# Substitutions in an antibody Fv modelled against a Nocardia helix-turn-helix protein

The starting design was an antibody Fv, set mainly against the arginine-rich C-terminal stretch of its target, a helix-turn-helix domain-containing protein from an unclassified Nocardia. All structures here were computed, and each effect reflects a model's assessment of the interface, not a measurement.

Target: MALSEAQAKVLGALARGQPLTTQELSTRTELAATTVRAAATSLTHDGWTANTDGIPTYWRITDCGLRLVATRPYREYRTTNA

Starting Fv, numbered sequentially along each chain: VH: EVKLVESGGGLVQPGGSLTLSCATSGFTFSSYDMYWVRQTPEKRLEWVAYISKDSSFIYYSDAVKGRFTISRDNAKNTLFLQMSRLKSEDTAVYYCARNNPDPIDYWGQGTSVTVSS VL: DVVMTQTPLSLPVSLGDQASISCRSSQSLVDDGASQYLHWYLQKPGQSPKLLIYKVSNRFSGVPDRFSGSGSGTDFTLKISRVEAEDLGVYFCSQDYAVEDLTFGGGTKLEIK

The predicted pose of the binder on its target:
Amino acid sequence: MALSEAQAKVLGALARGQPLTTQELSTRTELAATTVRAAATSLTHDGWTANTDGIPTYWRITDCGLRLVATRPYREYRTTNA
Amino acid sequence: EVKLVESGGGLVQPGGSLTLSCATSGFTFSSYDMYWVRQTPEKRLEWVAYISKDSSFIYYSDAVKGRFTISRDNAKNTLFLQMSRLKSEDTAVYYCARNNPDPIDYWGQGTSVTVSS
Amino acid sequence: DVVMTQTPLSLPVSLGDQASISCRSSQSLVDDGASQYLHWYLQKPGQSPKLLIYKVSNRFSGVPDRFSGSGSGTDFTLKISRVEAEDLGVYFCSQDYAVEDLTFGGGTKLEIK
Repeated sequence: MALSEAQAKVLGALARGQPLTTQELSTRTELAATTVRAAATSLTHDGWTANTDGIPTYWRITDCGLRLVATRPYREYRTTNA
Repeated sequence: EVKLVESGGGLVQPGGSLTLSCATSGFTFSSYDMYWVRQTPEKRLEWVAYISKDSSFIYYSDAVKGRFTISRDNAKNTLFLQMSRLKSEDTAVYYCARNNPDPIDYWGQGTSVTVSS
Repeated sequence: DVVMTQTPLSLPVSLGDQASISCRSSQSLVDDGASQYLHWYLQKPGQSPKLLIYKVSNRFSGVPDRFSGSGSGTDFTLKISRVEAEDLGVYFCSQDYAVEDLTFGGGTKLEIK
């Protein structure tokens, strides 16, 4: 099943492998933090990302996610540090 | 005219190291993702490494992961492949290739690497 | 990884013949926008590969219209309507759906009978 726009943006922001908080993802994607959390939770459920249990939660891309974000539908979502 | 010229190939012993270079001209190098692709003595084509235009995304084939390093110098319009712990299976002609954005549209002439005891 | 299977491995022809080369992928090459990432290259003797056809049916700049590509999903065909001497060499199909899974067929040698 294809990723939503929000999921693709969150995955793309994580594509360099840097762990990011929900707030950092919200800033980089320009999505509301609640939208980011829902997208990141869904990506994690499907194995594209993973998160820490701590406070704040850090999200990171998995090896499977790196393969996904390199494909035609999603590779334009990849971002670099501002 | 798009031009890609590989160099640095040669004969090397197993376990050795070699660095390949690809000098580019005739296009804005910093606007293109690049590949190294090799052609084995059996004439099979295999991708080796990929680097995005700003070096932010780098991928290696499983055959070379941990042994080879792709890099680029956008100021000098040059692509590199650092090869270490070379094996006989790495014997091939190595091509520098431009990705536009897909597919590869131009290949260099290739540089030959022979890994032999 | 996506395996590309070409047939035949060798295709002997007379000049002026029609030639047909098959390429089969182990997975669909269609993206969300319906574009298909199957490409054809020609490697003439002593030369590097050159792009011939991209995204199934689009001829690259300078490629004669006697070359045509077709197919969908996993089954693809390159046709040459009237083979000329300059067409001789090895033809490769290729897919690049993912940057880290660029794969090529084993090649088809087009040669004179």

Heavy-chain Phe57 lay against target Ala15, Arg16, Arg78 and Thr79, while heavy-chain Asp102 formed salt bridges with target Arg72 and Arg75. Light-chain Tyr37 also leaned on Arg72, and light-chain Tyr97 and Val99 made backbone-to-backbone hydrogen bonds with target Arg72 and Ala70, respectively.

## Heavy-chain N99D

Predicted affinity increased greatly with N99D in CDR-H3. Asn99 had no stable contact, whereas Asp99 formed salt bridges with target Arg72 and Arg75, and heavy-chain Asp102 let go of Arg72. Heavy-chain Tyr50 gained a hydrogen bond to target Arg78, and heavy-chain Lys53 paired with target Glu76. Asparagine and aspartate are nearly the same shape, so the new charge probably drove the gain. This variant became the running best.

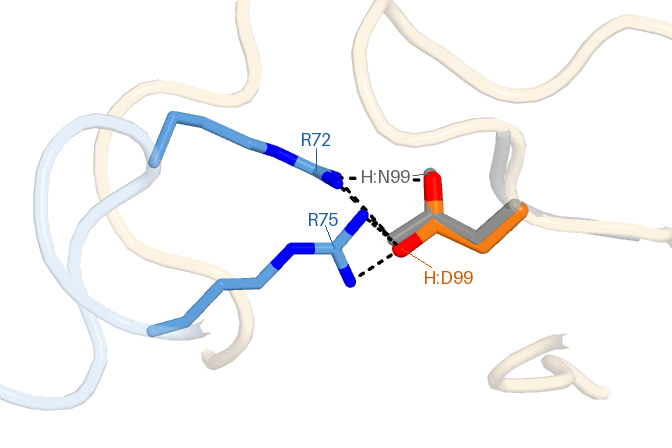
Heavy-chain N99D by target Arg72 and Arg75, with the old binder laid onto the new pose (old side chain gray, new orange, target residues blue). These views use one predicted model apiece and draw its polar contacts as dashes; the text counts only contacts that most of the models share.

## Heavy-chain P103V

P103V, also in CDR-H3, was favored by the calculation and carried forward. Pro103 had made no consistent contact, and Val103 only grazed target Arg72. However, heavy-chain Pro101 gained a backbone hydrogen bond to that arginine, so removing the constraint of Pro103 may have let the loop settle better.

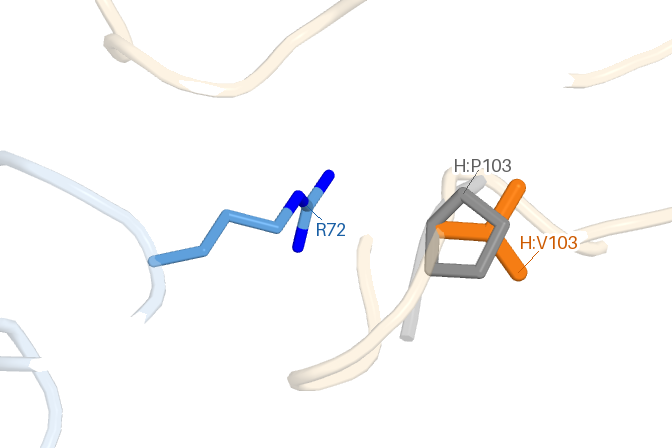
Heavy-chain P103V beside target Arg72.

## Heavy-chain P101G

P101G was predicted to be severely damaging. Gly101 kept the backbone bond to target Arg72 and added one to Arg75, but lost proline's packing against target Glu76. Neighboring heavy-chain Asn100 lost its backbone bonds to both arginines. Pro101 plausibly held CDR-H3 in a useful shape that flexible glycine could not maintain.

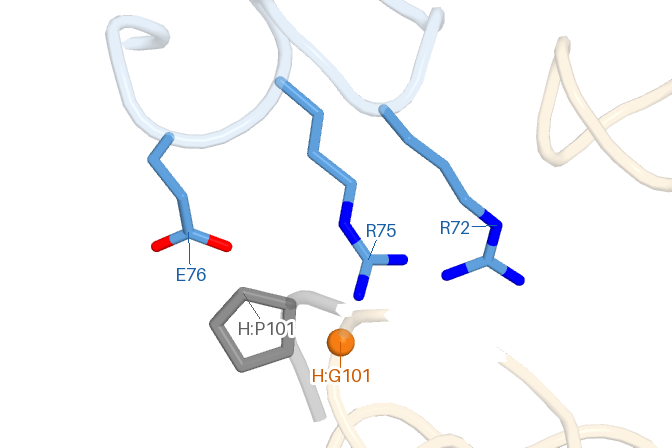
Heavy-chain P101G with target Arg72, Arg75 and Glu76.

## Heavy-chain S56G + light-chain D32P + S35N

This combination was more likely to bind, by the model, and became the running best. In CDR-L1, Asp32 had touched target Met1 and hydrogen-bonded to its backbone; Pro32 instead rested against both Met1 and Ala2, a reasonable match for nonpolar residues. Gly56 in CDR-H2 gave up serine's hydrogen bond to target Arg16, and light-chain position 35 had no regular contact either way. No single substitution could be credited.

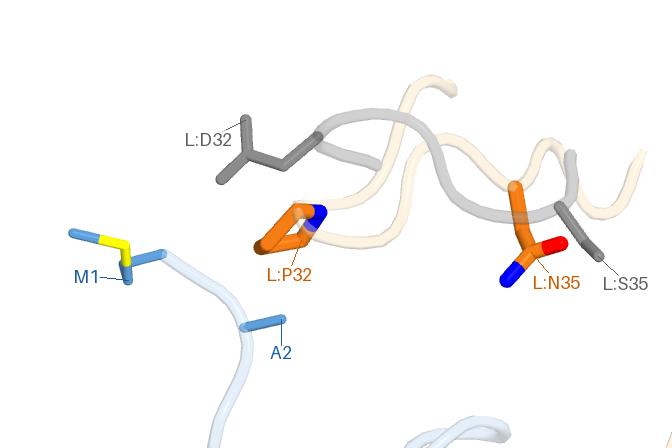
Light-chain D32P and S35N with target Met1 and Ala2.

## Light-chain G33F

G33F in CDR-L1 left predicted affinity about the same and was not kept. Gly33 had merely brushed target Ala2, while phenylalanine covered Ala2, Pro73 and Tyr74. Losses may have offset this: light-chain Tyr37 came away from target Pro73, and light-chain Asp96 stopped packing against target Arg72.

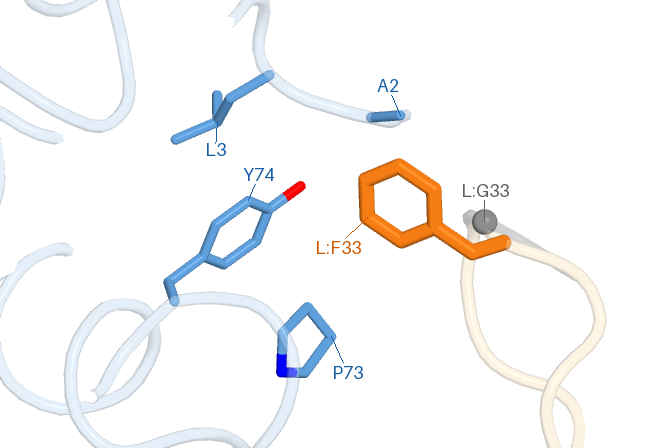
Light-chain G33F with target Ala2, Leu3, Pro73 and Tyr74.

## Light-chain A34G

A34G was predicted to be tolerated, with no real gain. Neither residue engaged the target from this CDR-L1 position, and the running best kept its alanine.

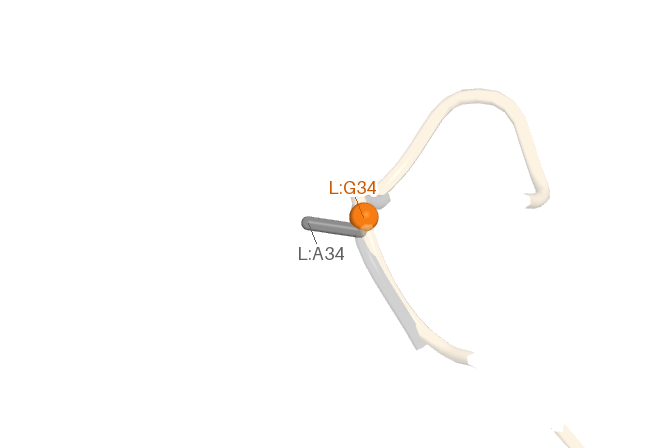
Light-chain A34G, with no target residue close enough to draw.

## Heavy-chain D33R + Y50N + P101W

The calculation strongly disfavored these three together. Asp33 in CDR-H1 had formed a salt bridge with target Arg75, despite sitting near target Glu76. Arg33 paired with Glu76 but brought positive charge close to target Arg75 and Arg78, probably a poor trade. Asn50 lost tyrosine's hydrogen bond to Arg78. Trp101 kept proline's contacts and reached target Tyr77, although heavy-chain Asn100 lost its bond to Arg75. Any of the three could have contributed.

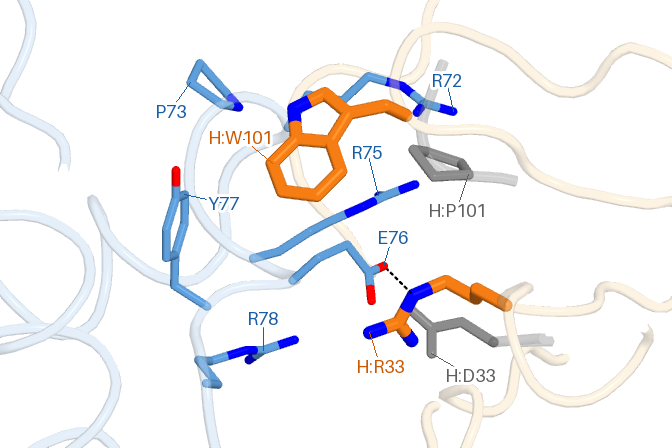
Heavy-chain D33R and P101W with target Arg72, Pro73 and Arg75 through Arg78.

## Heavy-chain Y50E + F57L + D99N

This variant was far less likely to bind, by the model. It could not be placed reliably on the target, so its contacts were unknown. It replaced Tyr50, which had bonded to target Arg78; Phe57, which had covered target Ala15, Arg16 and Arg78; and Asp99, which had paired with target Arg72 and Arg75. Disturbing all three at once may have left too little to anchor the Fv.

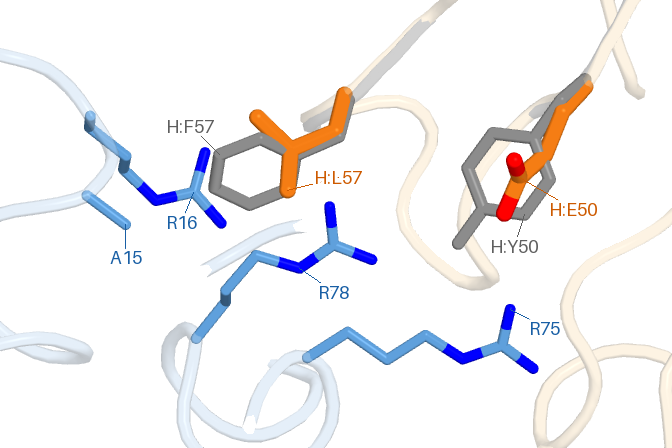
Heavy-chain F57L and Y50E laid onto the earlier design's pose, with target Ala15, Arg16, Arg75 and Arg78.

## Light-chain Y37Q

Predicted affinity decreased with Y37Q in CDR-L1. Tyrosine had lain against target Arg72 and Pro73. Glutamine still touched Arg72 and even hydrogen-bonded to it, but missed Pro73, and light-chain Asp96 lost its packing against Arg72. The extra bond apparently could not replace a broad aromatic face.

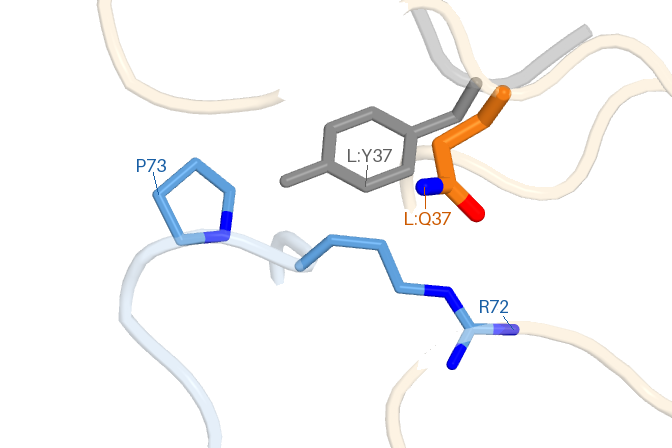
Light-chain Y37Q with target Arg72 and Pro73.

## Heavy-chain D99N

On its own, reverting to Asn99 was predicted to be highly damaging. The salt bridges to target Arg72 and Arg75 gave way to a hydrogen bond with Arg72, and heavy-chain Asp33 and Asn100 also lost their bonds to Arg75. This reinforced the case for a negative charge here, and suggested that D99N alone could have accounted for the preceding triple variant's decline.

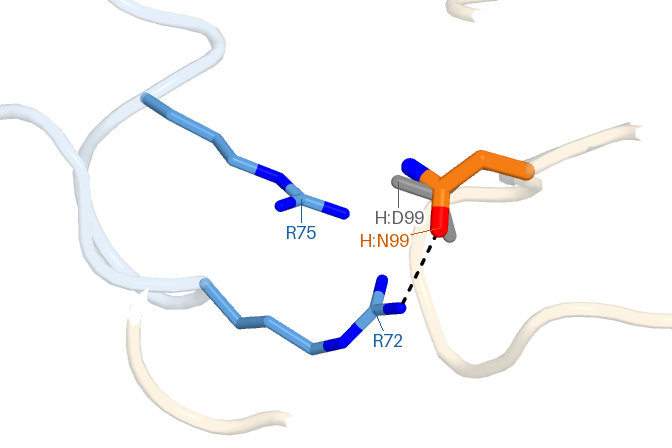
Heavy-chain D99N with target Arg72 and Arg75.

## Light-chain Y37I

The calculation disfavored Y37I. Isoleucine scarcely reached target Arg72 and missed Pro73, which light-chain Asp31 touched instead. Heavy-chain Asp33 and Asn100 lost their bonds to target Arg75. With both a polar and an aliphatic replacement falling short, tyrosine's size and flat ring seemed to matter.

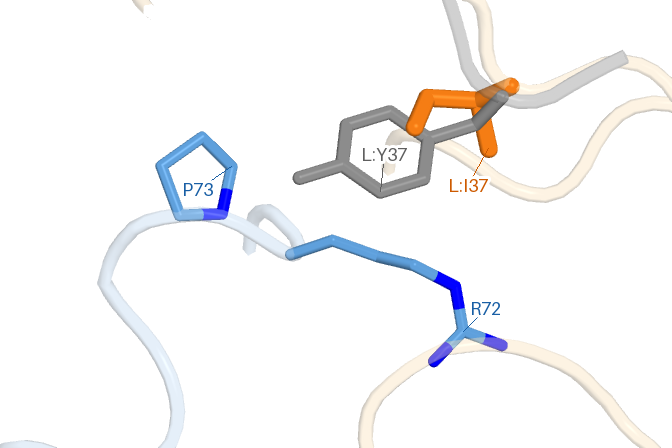
Light-chain Y37I with target Arg72 and Pro73.

## Heavy-chain N100G + P101G + light-chain Y97L

Together, these substitutions lowered predicted affinity. Gly100 lost asparagine's backbone bonds to target Arg72 and Arg75, while Gly101 bonded to both but no longer touched target Glu76. In CDR-L3, Leu97 preserved the contact with target Thr71 and the backbone pairing with Arg72, but lost target Pro73. A looser CDR-H3 would fit the earlier P101G result, though the effects could not be separated.

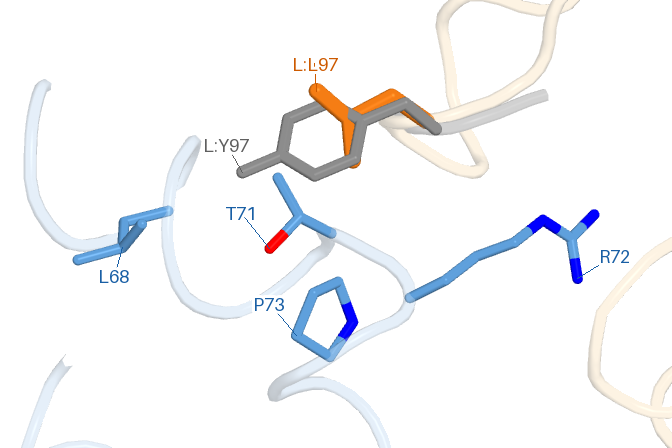
Light-chain Y97L with target Leu68, Thr71, Arg72 and Pro73.

## Heavy-chain Y50H + K53R + light-chain D96R

Predicted affinity fell sharply for this set, and the model found no dependable pose. Previously, Tyr50 had bonded to target Arg78, Lys53 had paired with target Glu76, and Asp96 in CDR-L3 had held target Arg72 through a salt bridge, packing and a backbone bond. Reversing the charge beside Arg72 was a plausible cause, but was never tested alone.

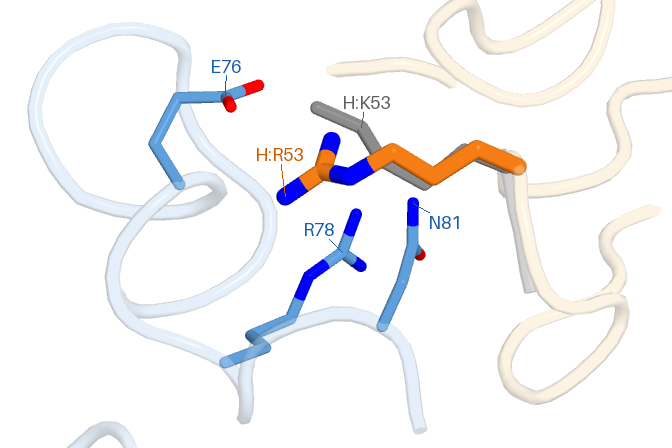
Heavy-chain K53R laid onto the earlier design's pose, with target Glu76, Arg78 and Asn81.

## Heavy-chain F57S

F57S in CDR-H2 made binding much less likely, by the model. Serine hydrogen-bonded to target Arg78 but gave up the ring's packing against Ala15, Arg16 and Arg78. Heavy-chain Asp33 gained a salt bridge to Arg78, while heavy-chain Tyr59 lost its hydrogen bond there. Arginines often stack against aromatic rings, and the new polar contacts seemed a poor substitute.

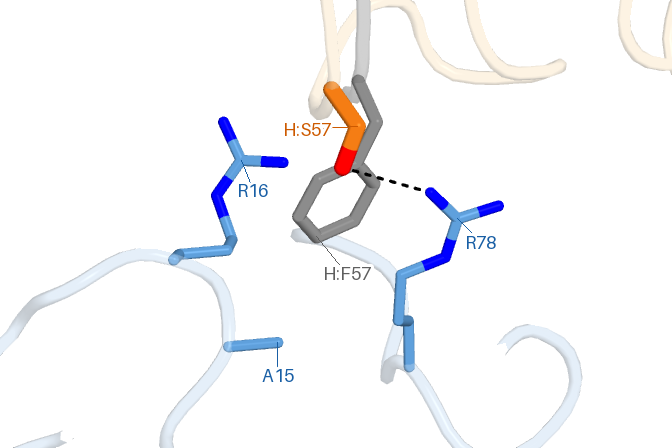
Heavy-chain F57S with target Ala15, Arg16 and Arg78.

## Heavy-chain D54T + N100R + light-chain Y97D

This trio was predicted to be damaging. Thr54 in CDR-H2 lost aspartate's salt bridge to target Arg16 and only skimmed target Thr80. Arg100 kept the backbone bond to target Arg72 but lost the one to Arg75. Asp97 added hydrogen bonds to both arginines yet, like leucine before it, left target Pro73. Less favorable charge and reduced packing may both have played a part.

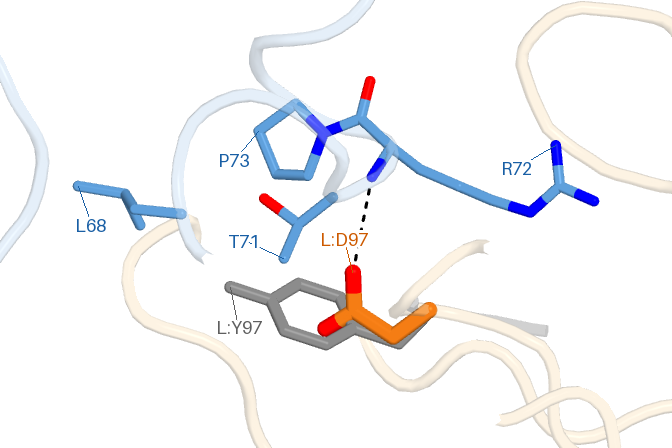
Light-chain Y97D with target Leu68, Thr71, Arg72 and Pro73.

## The resulting design

The overall best carried heavy-chain S56G + N99D + P103V and light-chain D32P + S35N. Its interface was modelled with confidence, and its predicted affinity was far above that of the start.

Final Fv: VH: EVKLVESGGGLVQPGGSLTLSCATSGFTFSSYDMYWVRQTPEKRLEWVAYISKDSGFIYYSDAVKGRFTISRDNAKNTLFLQMSRLKSEDTAVYYCARDNPDVIDYWGQGTSVTVSS VL: DVVMTQTPLSLPVSLGDQASISCRSSQSLVDPGANQYLHWYLQKPGQSPKLLIYKVSNRFSGVPDRFSGSGSGTDFTLKISRVEAEDLGVYFCSQDYAVEDLTFGGGTKLEIK

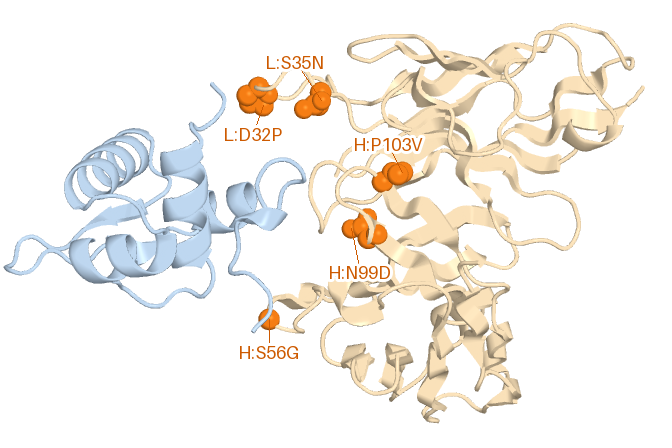
The whole final complex, with the target pale blue, the binder pale orange and side chains that differ from the start as orange spheres.

## What the target wants from a binder

Above all, the predictions favored negative charge at target Arg72 and Arg75. Heavy-chain Asp99 had the clearest support, with heavy-chain Asp33 and light-chain Asp96 alongside it. Heavy-chain Asp54 and Lys53 matched target Arg16 and Glu76, though neither was tested alone.

They also favored aromatic rings at heavy-chain Phe57, against target Ala15, Arg16 and Arg78, and at light-chain Tyr37, against target Arg72 and Pro73. Heavy-chain Tyr50 and Tyr59 hydrogen-bonded to Arg78, while light-chain Tyr97 and Val99 paired with the target backbone. In CDR-H3, the model preferred proline over glycine at 101, but valine over proline at 103.

By these calculations, a designer should avoid neutralizing Asp99, loosening Pro101, or trading the Phe57 or Tyr37 ring for a hydrogen bond. Adding positive charge near the target's arginines also looked risky, although that was seen only in combined variants.